User: The target is the phosphotransferase system IIA component.

Target sequence: MFKLFKAKEVSTELAAPITGQFVPLDQVADPVFAQKMAGDGFGVQPTSDTVYSPVSGTITNIFKTKHALGIKTDSGLEILVHIGLDTVELAGKPFEILVEEGQSVSTTTQLAKVDFEMIRESQKAETVLVLVTNMDRVKTLTFEKAADVTVSAAETVGTVITQ

Starting binder: MKIKFFIKALLTYLFGDEEKFLEELKEEAEKEGEEFDEEFAKEILKVFKKLSEKEQYELLKEFADMYIEGKGEEELKKKIKEVKEKLDKEEQ

Folding the sequences together gives this model.
């Protein structure tokens, strides 16, 4: 059974952006993200303070409040890295951005150093989210990790097949 | 147009560029066979652009709550009118 549905199908691995515990997206404590309104993906409850790129690509956007960054892969996936929940309210204070717009990155590139103690003290969730925001480009998205499993930064946790 | 289309389109604007807002909203309406109200879409975008990033997130959360509660376009229009009036007062 030859199956030719494979014009322009590209496999892209999604890596954990930070060391911590894997969080399935539907268990994230924010209904916009949990209901996939911003796209599909996963979270990590962090146990470390350095955020890495979950993909190879190019930085497309850094929010003025520094809590989120956009990355575009060569396959055309648009990836959002969103650090914490409701952290836009912290006006950039916890975040030291280590990259700039237009920079090429890989899964070993540090995007940010984060003061998670400040986030906790502000009574905000620390979960780091990785979302594919242009799901029309996605044929399949699979994850190989269960809830609360420990993952390391740069460890592959999922695979996207584009269409 | 359904509230979920505006949520998705505003998130596209927030993470990309404003040209994708109208394109995304039109595509969602066409997929569902709904009429695309370009003037209202442009009004929403004008209001959204005047908001700070924090206010943009707050408005998106309110739209998400409306969607979850099963509210429709009339409640969305009412909310946009309220936000626009508040912004106009702040400019005076």
């Amino acid at each position: 059974m030859f199956k030719l549905f494979k014009a322009k199908e590209v496999s892209t691995e999604l890596a954990a952006p930070i060391t911590g515990q894997f969080v399935p997206l539907d268990q994230v404590a924010d209904p916009v993200f949990a209901q996939k309104m911003a796209g599909d993906g996963f979270g990590v409850q962090p146990t470390s303070d350095t955020v890495y790129s979950p993909v190879s690509g190019t930085i497309t956007n850094i929010f003025k409040t520094k809590h989120a960054l956009g990355i575009k892969t060569d396959s055309g996936l648009e990836i959002l890295v969103h650090i914490g929940l409701d952290t836009v309210e912290l006006a950039g204070k916890p975040f030291e951005i280590l990259v700039e717009e237009g920079q090429s990155v890989s899964t070993t590139t540090q995007l940010a150093k984060v003061d998670f103690e400040m986030i906790r003290e502000s009574q905000k969730a620390e979960t780091v989210l990785v979302l594919v925001t242009n799901m029309d480009r996605v044929k399949t998205l699979t994850f190989e990790k269960a809830a609360d499993v420990t993952v390391s930064a740069a460890e592959t946790v999922g695979t996207v097949i584009t269409q | 147009m359904k509230i979920k289309f505006f949520i998705k389109a505003l998130l596209t604007y927030l993470f990309g560029d404003e040209e994708k807002f109208l394109e995304e909203l039109k595509e969602e309406a066409e997929k569902e066979g709904e009429e695309f109200d370009e003037e209202f879409a442009k009004e929403i975008l004008k209001v959204f652009k005047k908001l700070s990033e924090k206010e943009q997130y707050e408005l998106l959360k309110e739209f998400a709550d409306m969607y979850i509660e099963g509210k429709g376009e009339e409640e969305l229009k009412k909310k946009i009118k309220e936000v626009k009036e508040k912004l106009d007062k702040e400019e005076q």

All structures and outcomes here are predicted, and none is measured. In the first trial, does L14E+Y67I favour or disfavour predicted binding?

Advisor: It disfavours predicted binding, so the starting design stays. Binder L14 on helix 1 rests against target F63, and Y67 on helix 4 against target M37. The variant has no reliable pose. A charge beside F63 or a smaller side chain beside M37 could be responsible.

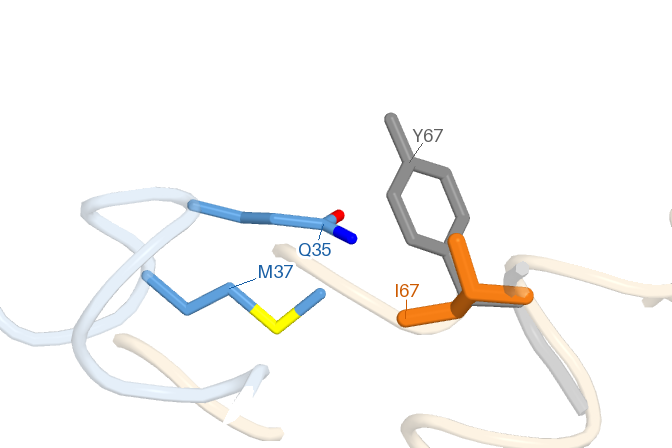
Y67I near target Q35 and M37, overlaid on the earlier pose, with the old side chain gray, the new one orange and target residues blue. Dashes in these pictures mark polar contacts in a single prediction; the text counts only contacts that most of the models share.

User: How would T12A change the binder's modelled engagement?

Advisor: It greatly strengthens modelled engagement and gives the best design so far. Neither threonine nor alanine at this helix 1 position steadily touches the target, but the pose shifts and binder K8 reaches target M37. Alanine suits helices better, so the benefit may be indirect.

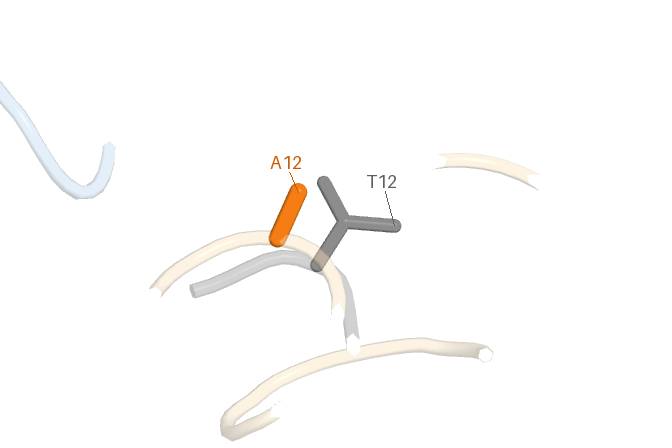
T12A, with no target residue close enough to draw.

User: Summarise the predicted binding consequence of adding A9G.

Advisor: Predicted binding is sharply reduced, so A9 stays. Position 9 has no lasting target contact either way, yet the binder docks differently. Contacts do not explain this, though flexible glycine may destabilise helix 1.

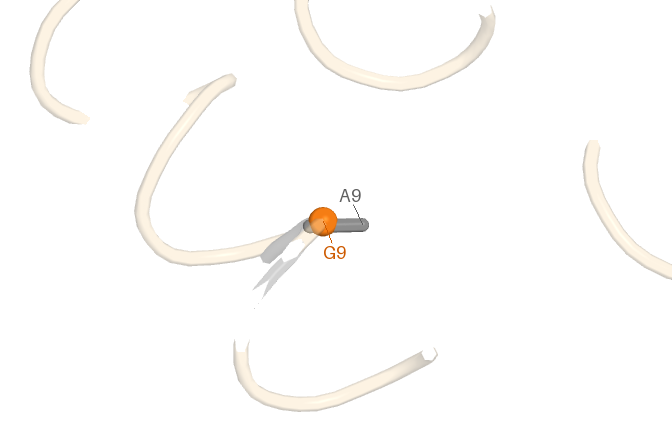
A9G, with the old binder overlaid on the new pose and no target residue near enough to show.

User: Does the L11K+K20N variant lose predicted affinity?

Advisor: Yes, a great deal of predicted affinity is lost, and the pair is dropped. Binder L11 lies against target M37 and A38. In a different pose, lysine keeps M37 and hydrogen-bonds to the target's Q35 backbone but leaves A38. On helix 2, N20 loses K20's salt bridge to target E78. Either substitution could contribute.

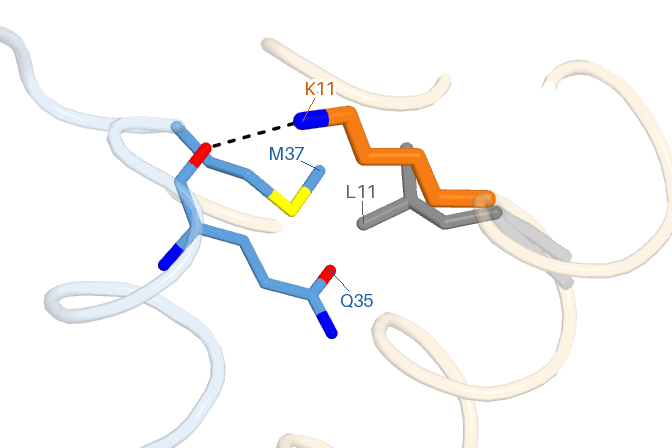
L11K beside target Q35 and M37, with the old binder overlaid on the new pose.

User: Comment on whether K8G+K61M favours predicted binding.

Advisor: It strongly disfavours predicted binding and is not kept. Glycine gives up K8's contact with target M37. On helix 4, methionine trades K61's salt bridge to target D86 for contact with target V32 and F33. As the pose shifts, binder A64 and I68 gain contacts while L11 and F15 lose some, suggesting that helix 1 sits less well.

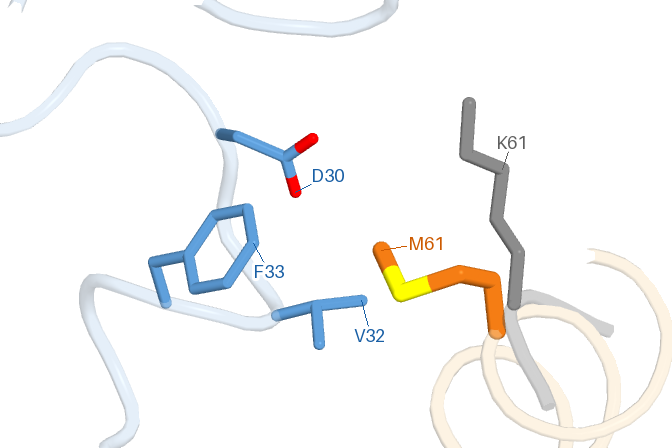
K61M beside target D30, V32 and F33, with the old binder overlaid on the new pose.

User: How would E53L+Y57K+I68V change modelled engagement?

Advisor: It greatly weakens modelled engagement, and all three are discarded. On helix 4, E53 touches target F63 and hydrogen-bonds to K64 and T65. Binder Y57 hydrogen-bonds to target H67 and H82 while resting on them and V88, and binder I68 touches target P31. No dependable pose emerges, and the blame cannot be divided.

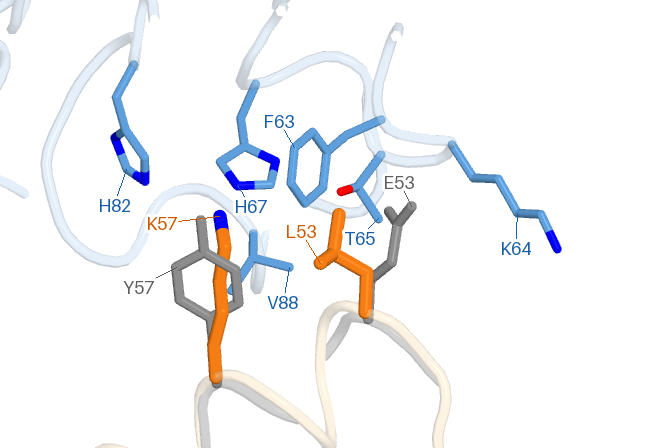
Y57K and E53L overlaid on the earlier pose, with target F63, K64, T65, H67, H82 and V88.

User: What is the expected binding consequence of K20H+Y57H+K61D?

Advisor: Much reduced binding is expected, with no trustworthy pose, so nothing carries forward. Both lysines that pair with target E78 and D86 are gone, and aspartate might repel D86. Histidine at binder position 57 may also be too short to replace tyrosine's hydrogen bonds.

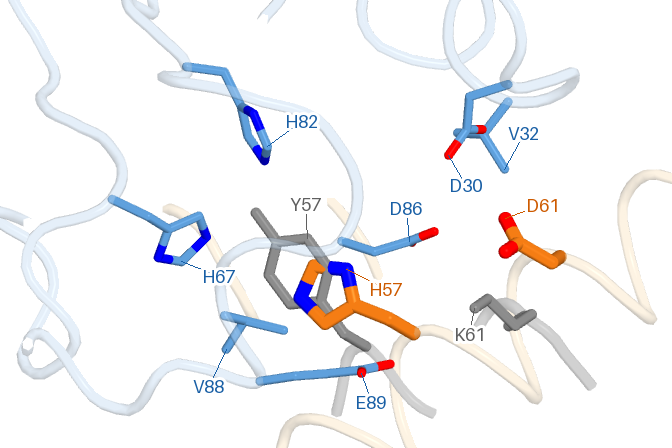
Y57H and K61D with target D30, V32, H67, H82, D86, V88 and E89.

User: Does I7V lose predicted affinity?

Advisor: No, predicted affinity is about the same, and I7 stays. Valine preserves this helix 1 contact with target M37, although binder Y67 loses its own. The slightly smaller hydrophobic side chain seems sufficient.

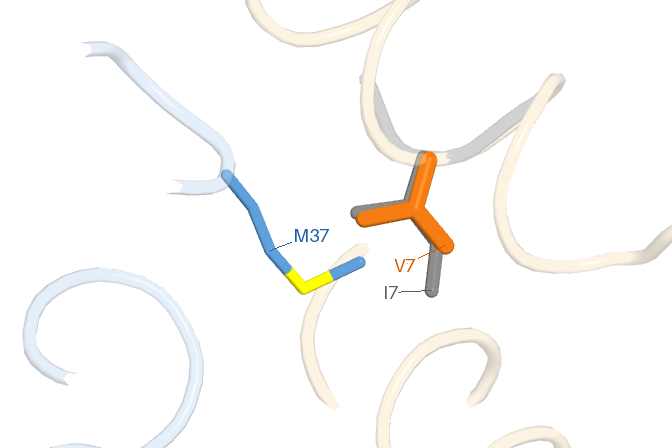
I7V beside target M37.

User: Does I7Y+L11F+K20R favour or disfavour predicted binding?

Advisor: It heavily disfavours predicted binding and is set aside. Binder R20 keeps the salt bridge to target E78. Y7 adds target V32 and A38 to its M37 contact, while F11 trades target M37 for L80. The pose shifts, with binder K8 leaving target M37 and binder F15 leaving target F33 and A38. The two new rings may crowd helix 1.

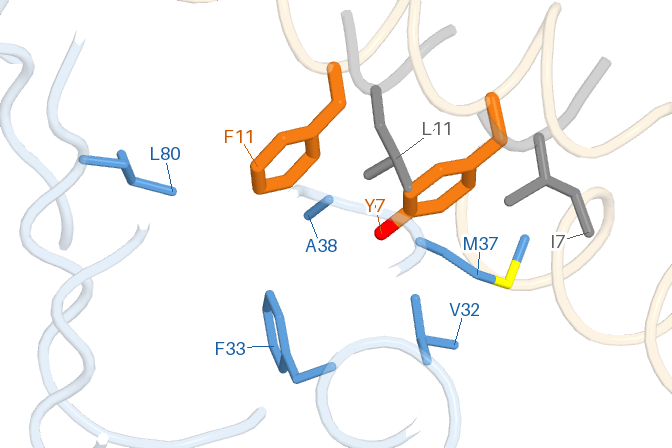
L11F and I7Y with target V32, F33, M37, A38 and L80.

User: How would F15L change modelled engagement?

Advisor: It weakens modelled engagement greatly, so F15 stays. From helix 1, the ring spans target F33, A38, F63 and L80. Leucine keeps the last two and adds target T133, but the pose shifts and binder K8 and L11 leave target M37. The larger ring probably fills this hydrophobic patch and seats the helix.

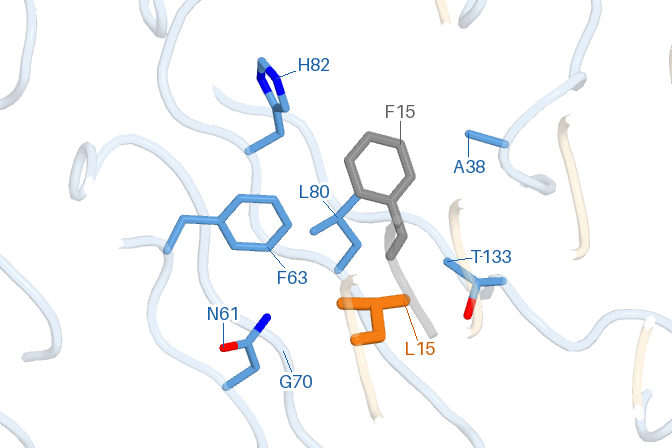
F15L with target A38, N61, F63, G70, L80, H82 and T133.

User: Summarise the predicted binding consequence of E53R+Y57Q.

Advisor: Predicted binding is far lower, and neither is retained. The pair replaces the residues that hydrogen-bond to target K64, T65, H67 and H82, and no reliable pose results. Glutamine lacks tyrosine's ring and arginine reverses a charge, but their effects are not separated.

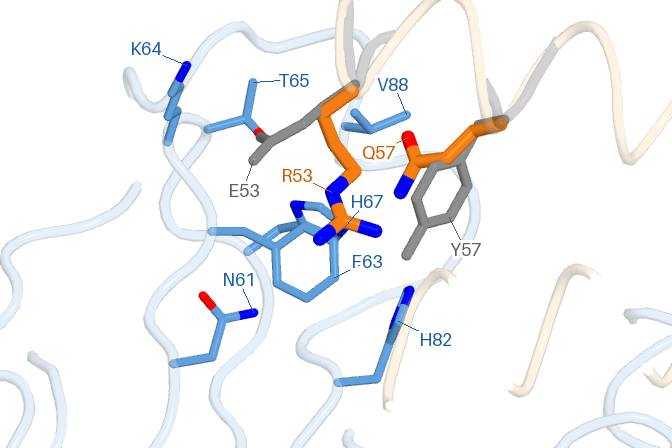
Y57Q and E53R overlaid on the earlier pose, with target N61, F63, K64, T65, H67, H82 and V88.

User: Does K8Q+K20T lose predicted affinity?

Advisor: Yes, predicted affinity falls steeply, and both lysines stay. The binder docks differently, with Q8 touching target P31 instead of M37 and T20 lacking the salt bridge to target E78. Either loss may matter.

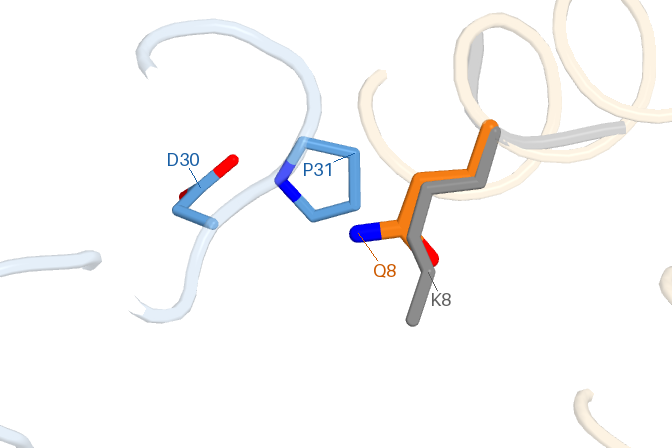
K8Q near target D30 and P31, with the old binder overlaid on the new pose.

User: Comment on whether F36L+E53L+E58K favours predicted binding.

Advisor: It favours predicted binding and becomes the best design so far. Binder L53 gives up glutamate's hydrogen bonds and lies against target F63, T65 and V88, a largely nonpolar surface that plausibly suits leucine. Binder positions 36, in a loop, and 58, on helix 4, make no steady target contact before or after. No single substitution can take the credit, but E53L is evidently tolerated with Y57 and I68 intact.

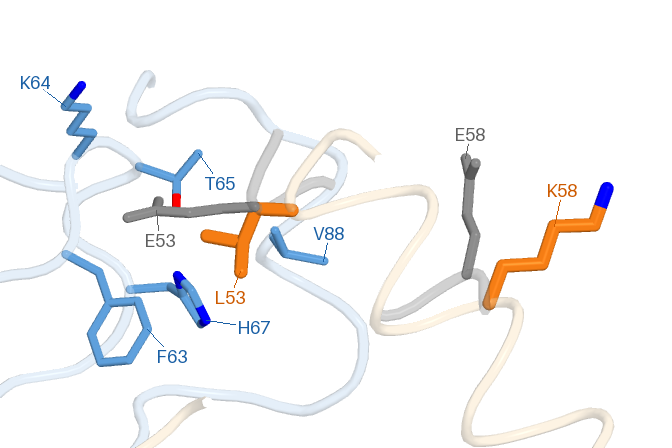
E53L and E58K with target F63, K64, T65, H67 and V88.

User: How would adding L11P+K20T+Y57T change modelled engagement?

Advisor: It severely weakens modelled engagement, so none is kept. In a different pose, binder P11 leaves target V32, M37 and A38 and only grazes Q35. Neither threonine keeps a steady contact, removing the links to target E78, H67 and H82. Proline may also distort helix 1.

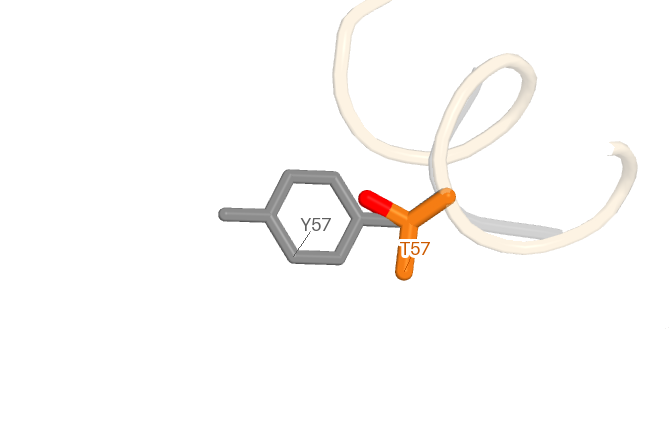
Y57T, with the old binder overlaid on the new pose and no target residue within drawing range.

User: What is the expected binding consequence of Y57L alone?

Advisor: Greatly reduced binding is expected, and Y57 stays. Leucine still touches target V88 but loses all packing and hydrogen bonding with target H67 and H82. This isolates the position and suggests that the histidines need tyrosine's ring, its hydroxyl or both.

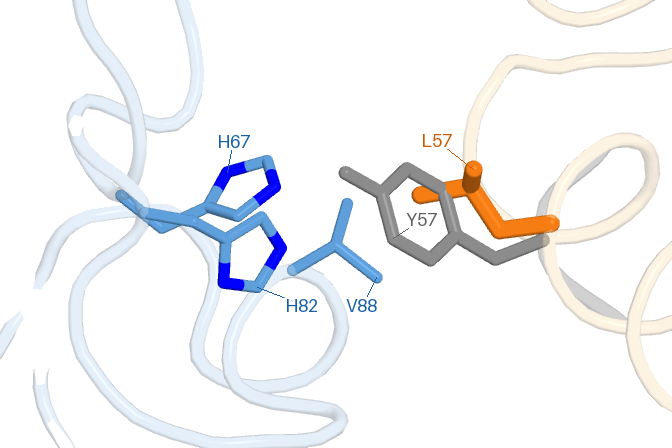
Y57L with target H67, H82 and V88.

User: Does K61W lose predicted affinity?

Advisor: Yes, predicted affinity is lost, so K61 stays. Tryptophan lies against target D30, V32 and F33 and hydrogen-bonds to D30, but forfeits the salt bridge to target D86. The extra packing apparently cannot replace a positive charge here.

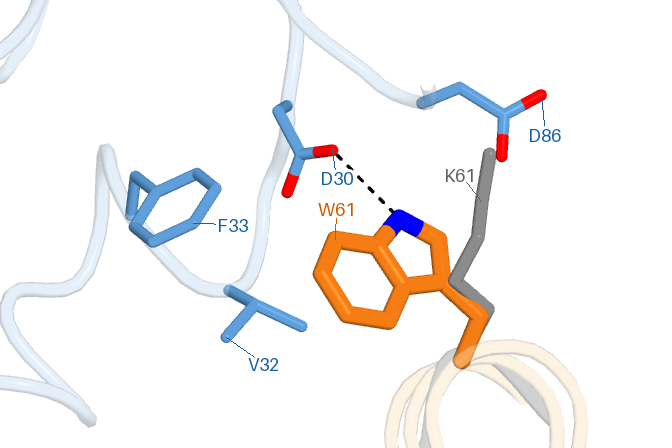
K61W with target D30, V32, F33 and D86.

User: Does K8I+L11V favour or disfavour predicted binding?

Advisor: It favours predicted binding, and both are kept. Binder I8 retains the contact with target M37, while V11 holds target M37 and A38 but releases V32. Binder F15 gains target H82, and binder A64 replaces I68 against target P31. Compact hydrophobic side chains may fit better around M37, though neither substitution is tested alone.

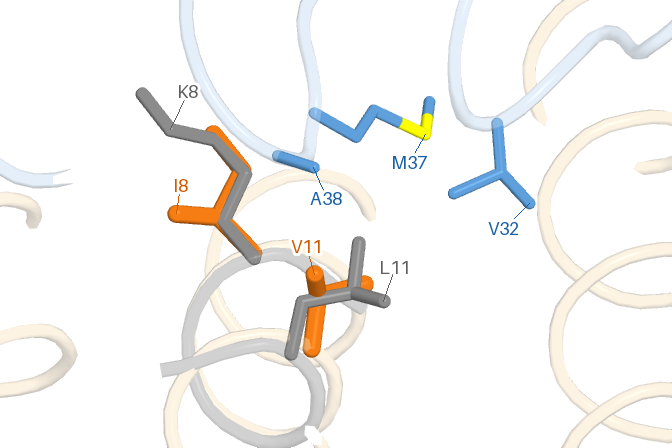
L11V and K8I with target V32, M37 and A38.

User: Which design is best overall, and what does this target want?

Advisor: The best carries K8I+L11V+T12A+F36L+E53L+E58K. It has a confidently modelled interface and is predicted to bind far better than the start.

Final sequence: MKIKFFIIALVAYLFGDEEKFLEELKEEAEKEGEELDEEFAKEILKVFKKLSLKEQYKLLKEFADMYIEGKGEEELKKKIKEVKEKLDKEEQ

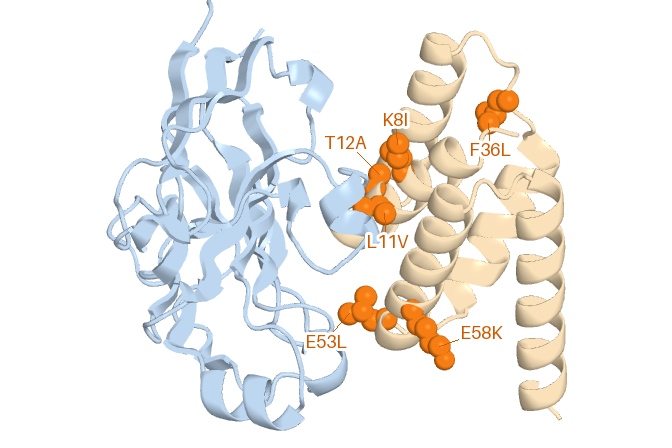
The final complex, with the target pale blue, the binder pale orange and side chains that differ from the start as orange spheres.

On helix 1, the predictions favour compact hydrophobic residues at 7, 8 and 11 around target M37 and A38, phenylalanine at 15 across target F33, A38, F63, L80 and H82, and alanine at 9 and 12.

On helix 4, they favour tyrosine at 57 against target H67 and H82, and lysine at 61, which finally pairs with both target D30 and D86. Leucine at 53 fits beside target F63 and V88, while binder A64, Y67 and I68 cover target P31, V32, Q35 and M37. On helix 2, K20 pairs with target E78, though its contribution is never isolated.

The predictions argue most directly against replacing binder F15, Y57 or K61, or putting glycine at 9. With less certainty, because these substitutions come in combinations, they discourage proline, charge or added bulk at 11 and an acidic residue at 14.